Q: What surface does this nanobody cover on its target, a cyanobacterial potassium channel tetramerisation-type BTB domain-containing protein?

Target: MSKKKPLSKIVPSQPKPPESLGFSFKYLQTQNEKFSIRDRDPNYFTAFLERLRDLSTLTAQEIKMNRSQSLRCHPIKWRETTEPNGFGIPNEKELVTIPYQFSLSTNEHGRVHGFFIEDLFYIVWLDPNHNLYQ

Starting binder: EVQLVESGGGLVQPGGSLTLSCAASGFTISDYWMAWYRQAPGKKRELVAGVSDTGDAMYMDSVKGRFTISRDNAKNSVYLQMNSLRAEDTAVYYCAAIFFFLNYKQYWGQGTLVTVSS

Co-folded model of the target and the binder:
């Protein structure tokens, strides 16, 4: 039997690239002692940048649907955290439909907390020590 | 050499069913997020369904309840059961494998055509 080919004349094309995720630091909070990175070594910052690079190859929807242990991307349930009142950013209830988190690495560099608007992820907290849940 | 090879595409009537298969070689899918994407002519590629390394399946709203993704790590394969097919499901379907740690990796198959028409 011959190699499979299209049953109809749909002109083959390469898949079109998706709208890739971008990042914003507009709401980044660096002065919160609970979510401090000032004492992290260069490996932390390498892991951070590499995670952002890797996520930028996907859309927001692809990332939200990825429930793998290698990413650990999940909604944040505020009542189950050490910050029950949310991020504390201006107009939060209108800006943040669902807050999200994802890991930087398997077990070493903690999580990043923020929210999506379309294909833009706003980073609010860098949480190397898992302090949102301790 | 890493490969993802899709099979099972074809012509089917509206309301019919097909099962797509994706066989992986050159790597083990156990730790990968596995997904099916599709691309209709002139449209952007879209995610259809994904299944995590822990077995959690998720579906786009347009296929939820009609499509089922599954993985068989022992056979190094992923499947998409497509039921209640509609004309708008006509597309080239692609299998993908994505891994986020240490050596970020993204692998894609060459696709299999599904045509739903009367």
């Amino acid at each position: 039997m011959s190699k499979k080919k299209p049953l109809s004349k749909i002109v083959p094309s390469q898949p079109k690239p998706p709208e890739s995720l971008g990042f914003s630091f507009k709401y980044l909070q660096t002065q919160n002692e609970k979510f401090s990175i000032r004492d992290r070594d260069p490996n932390y910052f390498t892991a951070f940048l590499e995670r952002l690079r890797d996520l930028s190859t996907l859309t927001a929807q692809e990332i939200k649907m990825n429930r793998s242990q290698s990413l650990r991307c999940h909604p944040i349930k505020w009542r189950e955290t050490t910050e029950p009142n949310g991020f504390g950013i201006p107009n939060e209830k209108e800006l943040v439909t669902i807050p999200y988190q994802f890991s930087l690495s398997t077990n070493e560099h903690g999580r990043v907390h923020g929210f999506f608007i379309e294909d833009l992820f706003y980073i609010v907290w860098l949480d190397p020590n898992h302090n949102l849940y301790q | 050499e890493v490969q993802l090879v899709e099979s099972g595409g074809g012509l089917v009537q509206p309301g019919g069913s097909l099962t797509l298969s994706c066989a992986a070689s050159g790597f083990t899918i156990s730790d990968y997020w596995m997904a099916w994407y599709r691309q209709a002519p002139g449209k952007k590629r879209e995610l259809v369904a994904g299944v995590s390394d822990t077995g959690d399946a998720m579906y786009m709203d347009s296929v939820k309840g009609r499509f089922t993704i599954s993985r068989d790590n022992a056979k190094n394969s992923v499947y998409l059961q497509m039921n209640s097919l509609r004309a708008e499901d006509t597309a080239v379907y692609y299998c993908a494998a994505i891994f986020f740690f240490l050596n970020y990796k993204q692998y894609w198959g060459q696709g299999t055509l599904v045509t739903v028409s009367s």

A: Mainly a helical stretch and the loop following it. Every structure and binding effect here is predicted, not measured in a laboratory. Numbering is sequential along each chain, and all swaps are in the binder.

Q: W33 in CDR1 rests on target N66, and F101 in CDR3 on target T106. Does predicted binding get better or worse with W33->F/F101->S?

A: Worse, most likely. No reliable pose emerges, and either smaller side chain could be responsible.

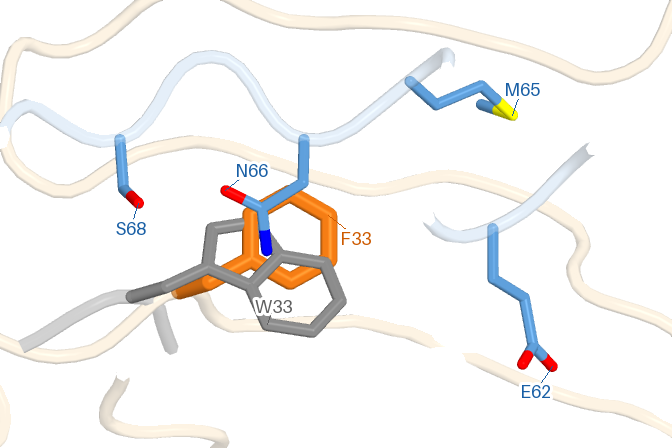
W33->F near target M65 and N66, with the old side chain gray, the new one orange and target residues blue. Throughout, dashed lines are the polar contacts of just the one model drawn; only those that persist from model to model count as bonds in the text.

Q: In CDR2, D53 meets target S68 and hydrogen-bonds to the Q69 backbone, while M58 lies against target M65 and R67. Is D53->H/M58->V an improvement or a regression?

A: A predicted regression, with uncertain placement. The swaps may disturb CDR2's fit along the target loop.

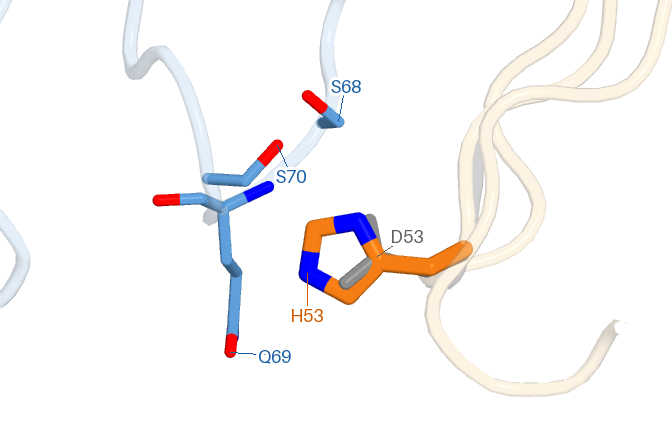
D53->H, overlaid on the earlier pose, near target S68, Q69 and S70.

Q: I98 in CDR3 grazes target L58, and F101 meets target T106. What does I98->W/F101->T do to affinity?

A: Lowers it, as modelled. Without a dependable pose, the cause stays open.

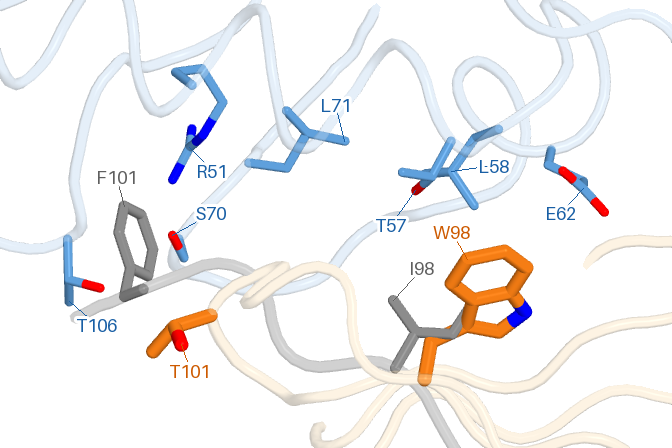
I98->W/F101->T near target R51, L58 and T106.

Q: S52 in CDR2 brushes target R67 and S68. Changing it alongside those same CDR3 positions, is S52->W/I98->Y/F101->G a gain, a loss or neutral?

A: A predicted loss, so the start remains the baseline. The pose is unresolved; crowding or a floppier CDR3 might contribute.

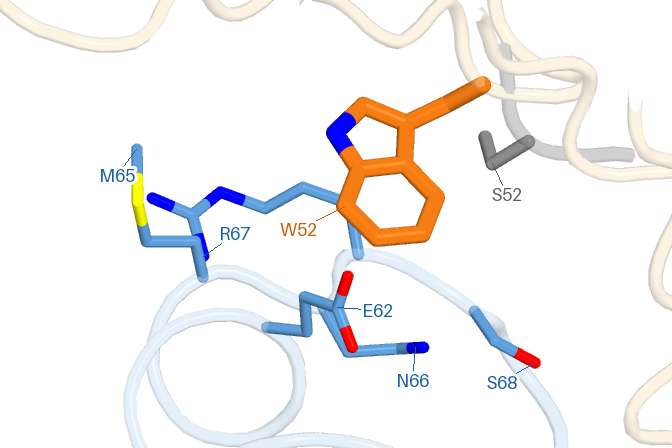
S52->W near target N66, R67 and S68.

Q: In CDR3, F99 sits against target S70, while Y104 contacts target D54 and hydrogen-bonds to T57. Would F99->L/Y104->I hurt the grip?

A: No, it should improve greatly, by prediction, and this mutant becomes the baseline. L99 only skims target S70, but I104 nestles against target D54 and L58, its backbone hydrogen-bonding to D54. Binder W33 gains a hydrogen bond to the target's M65 backbone, and binder N103 one to target R53. F100 trades its backbone bond to target R51 for packing, and F101 leaves target T106. Smaller aliphatic side chains may let CDR3 settle better, though neither swap can be credited alone.

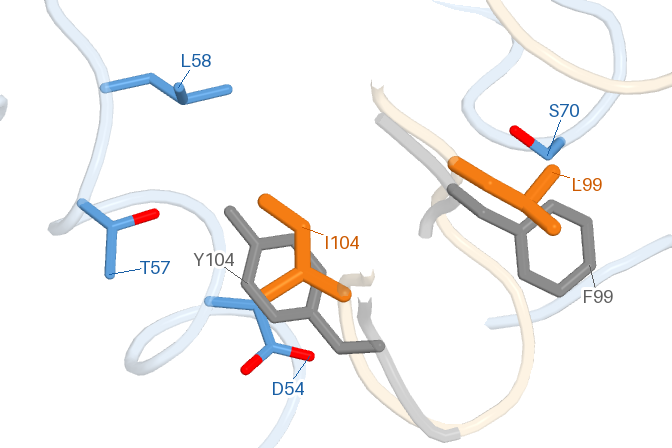
F99->L/Y104->I near target D54, T57, L58 and S70.

Q: S52 now leans on target R67, L102 in CDR3 grazes target D54, and I104 holds target D54 and L58. Does S52->I/L102->S/I104->Q weaken or strengthen the grip?

A: Weakens it sharply in the prediction, leaving no trustworthy pose. Polar glutamine may suit target L58 poorly, but the other swaps could matter as much.

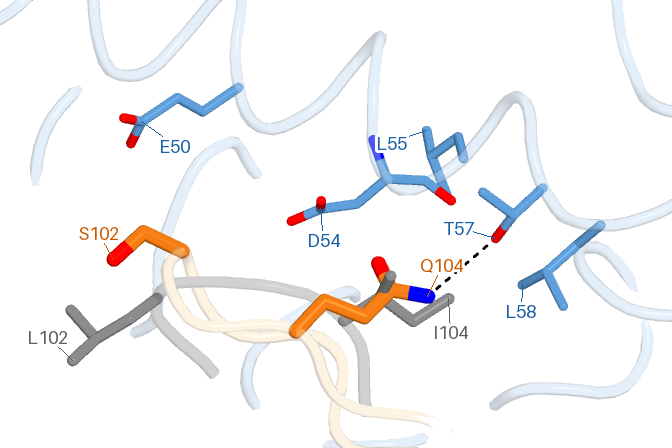
L102->S/I104->Q near target E50, D54 and L58.

Q: Given that light touch on target D54, is binding better or worse with L102->N alone?

A: Better, the prediction says, making this the baseline. N102 lightly contacts target R51, D54, S105 and T106. Its neighbour F101 regains target T106 and makes a backbone hydrogen bond to R51. Asparagine probably suits these polar surroundings better than leucine and helps seat the loop.

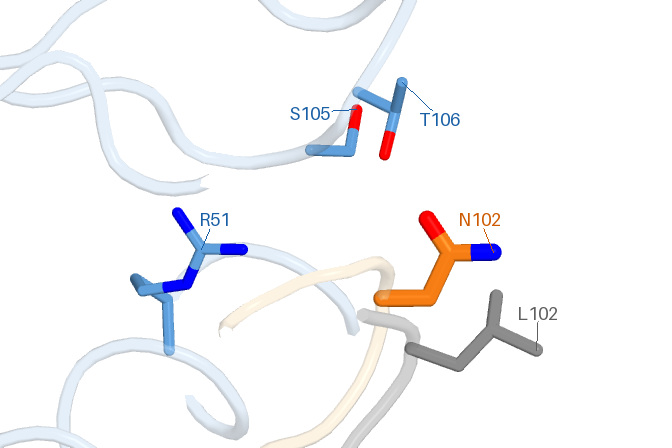
L102->N near target R51, S105 and T106.

Q: Y59 in CDR2 skims target M65, F101 has those contacts, and I104 holds target D54. Is Y59->F/F101->M/I104->V an improvement or a regression?

A: A computed regression. F59 and V104 preserve their contacts, whereas M101 loses target T106 and merely brushes R51. That suggests a cost at binder position 101, without isolating it.

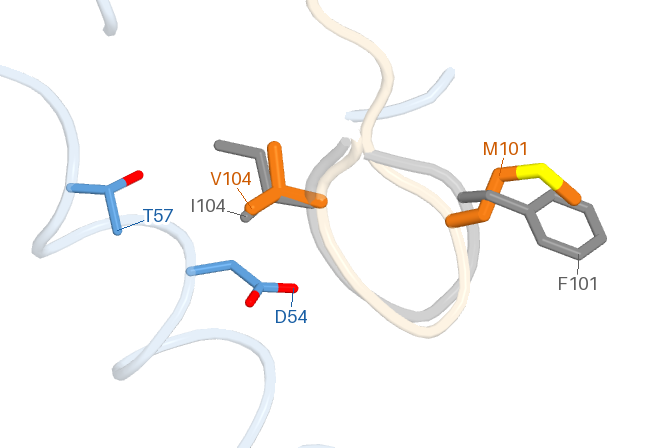
F101->M/I104->V near target D54 and T57, with the old binder overlaid on the new pose.

Q: D56 in CDR2 has no lasting contact. F100 lies among target R51, D54, L55, L58, S70 and L71, its backbone bonding to R51 and S70. What does D56->Y/F100->A do to affinity?

A: Lowers predicted affinity steeply. No pose is convincing. Alanine probably leaves the leucine-lined pocket unfilled, although D56->Y may contribute.

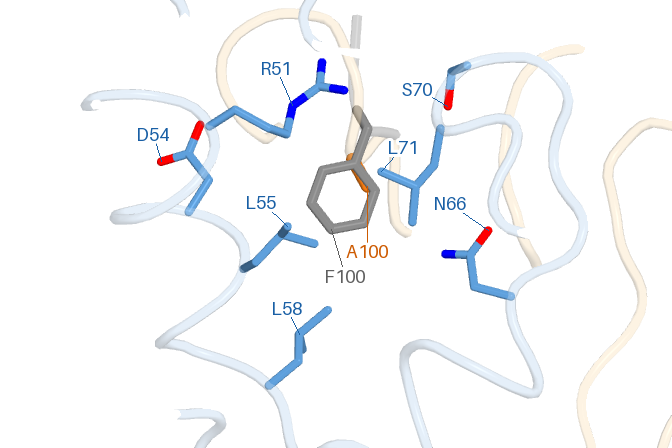
F100->A, overlaid on the earlier pose, near target L55, L58 and L71.

Q: I98 only just reaches target L58 and N66. Is I98->R a gain, a loss or neutral?

A: A large predicted loss. With no settled pose, contacts cannot explain it; arginine seems to fit poorly in this version of CDR3.

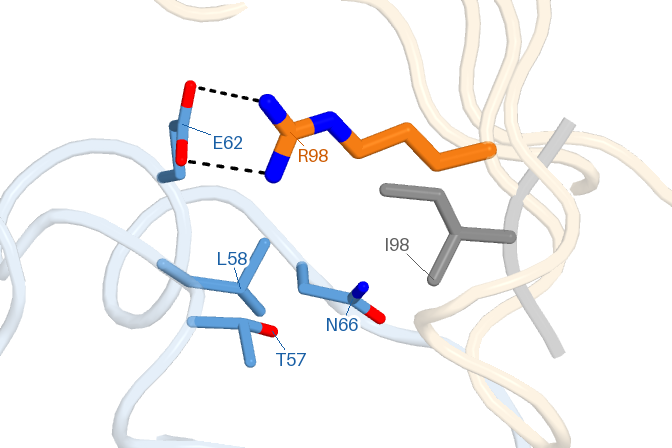
I98->R near target L58, E62 and N66.

Q: S52 rests on target R67, while F101 bonds to target R51 and touches T106. Would S52->Y/F101->Q hurt the grip?

A: Yes, modelled binding weakens greatly. In a shifted pose, Y52 contacts target M65 and R67, Q101's backbone bonds to target R51 and S70, and binder D56 forms a salt bridge with target R67. However, binder W33 loses its packing on target N66, L47 on target E62, and D53 its bond to target Q69. The new contacts apparently do not repay the displacement.

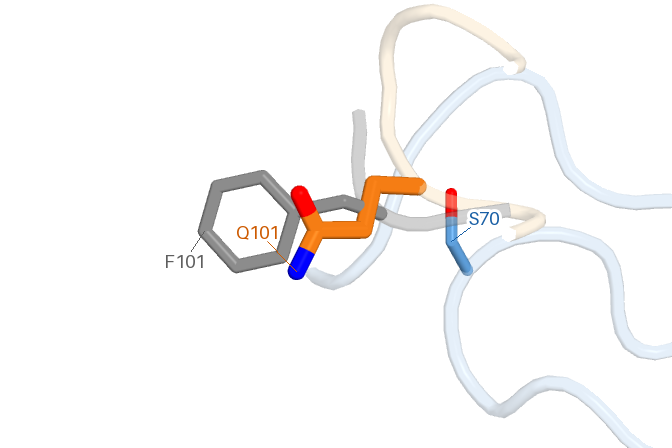
F101->Q near target S70, with the old binder overlaid on the new pose.

Q: F100 occupies the pocket lined by target L55, L58 and L71. Does F100->I alone weaken or strengthen the grip?

A: Weakens it severely, as computed. I100 keeps only target L58 and L71, and both backbone bonds disappear. Binder D53 also loses target Q69, and L47 target E62. A shorter, branched side chain probably cannot fill the ring's space.

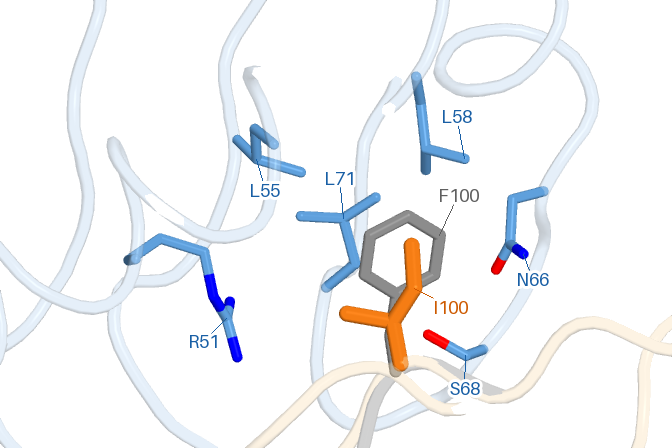
F100->I near target L55, L58 and L71, with the old binder overlaid on the new pose.

Q: W33 covers target M65 and N66, bonding to the M65 backbone; S52 meets target R67; N102 skims the patch around target R51. Is binding better or worse with W33->M/S52->D/N102->Y?

A: Predicted to be much worse, with no clear placement. Methionine lacks tryptophan's hydrogen-bond donor, one possible cause among these swaps.

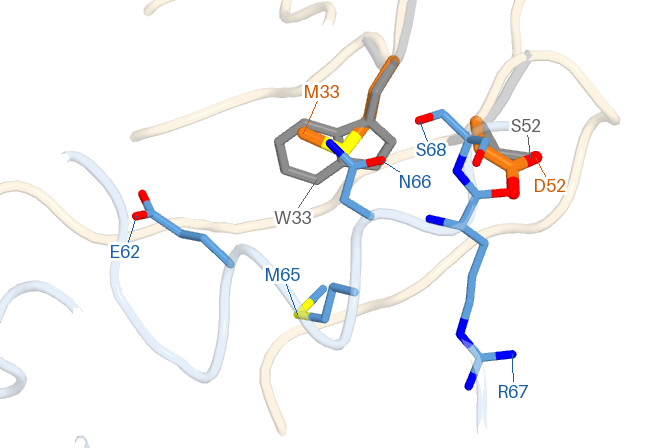
W33->M/S52->D, overlaid on the earlier pose, near target M65, N66 and R67.

Q: F100 fills its pocket, and N103 hydrogen-bonds to target R53. Is F100->L/N103->H an improvement or a regression?

A: A modelled regression. L100 retains the backbone bonds and the target leucines but stops packing against target R51, D54 and S70. H103 only grazes target R53 and D54. Reduced packing or the missing bond could each explain it.

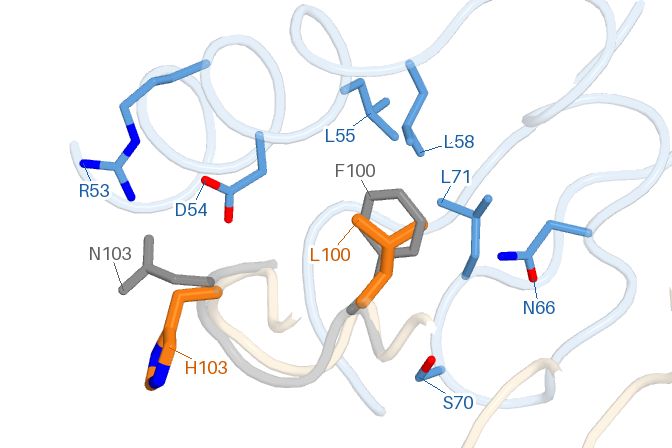
F100->L/N103->H near target R53, L55, L58 and L71, with the old binder overlaid on the new pose.

Q: I98 brushes target L58 and N66, F101 engages target R51 and T106, and N102 sits loosely by target R51 and D54. What does I98->R/F101->A/N102->R do to affinity?

A: Raises predicted affinity, giving a new baseline. The pose shifts: R98 lies against target L58, A101 keeps the backbone bond to target R51, and R102 forms a salt bridge with target E50. Some contacts go, including binder F100's with target D54. Since I98->R alone fares so badly, its partners seem to compensate, perhaps through the charge pair and the room alanine frees.

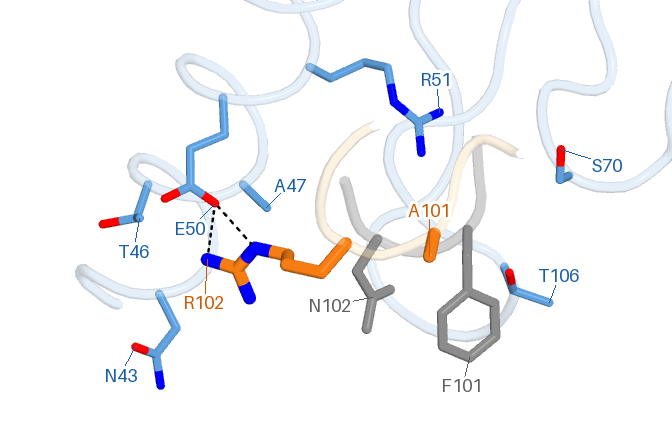
F101->A/N102->R near target E50, R51 and T106.

Q: Which design ranks highest overall?

A: That one, predicted to bind far better than the start, with a confidently modelled interface. It carries I98->R/F99->L/F101->A/L102->R/Y104->I.

Final binder: EVQLVESGGGLVQPGGSLTLSCAASGFTISDYWMAWYRQAPGKKRELVAGVSDTGDAMYMDSVKGRFTISRDNAKNSVYLQMNSLRAEDTAVYYCAARLFARNIKQYWGQGTLVTVSS

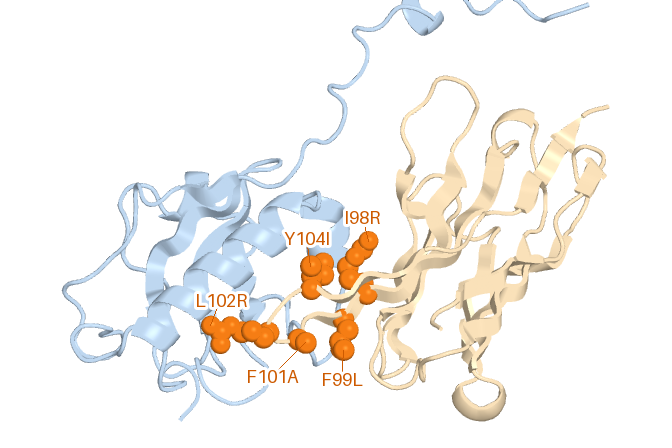
The whole final complex, target pale blue and binder pale orange, with side chains that differ from the start as orange spheres.

Q: What does this target want from a binder?

A: The predictions favor phenylalanine at binder position 100, set among target L55, L58 and L71, with CDR3 backbone bonds to target R51, D54 and S70. Around it, they favor aliphatic L99 and I104 together, N103 facing target R53, and a polar residue at 102, best as arginine reaching target E50 alongside binder R98 and A101.

They also favor keeping the rest of the interface: binder W33, L47, M58 and M60 around target M65, Y37 bonded to target E62, and D53 bonded to the target's Q69 backbone. They argue against shrinking F100 or introducing R98 alone. Every mutant replacing W33 or enlarging S52 also ranks lower, though always with other swaps present.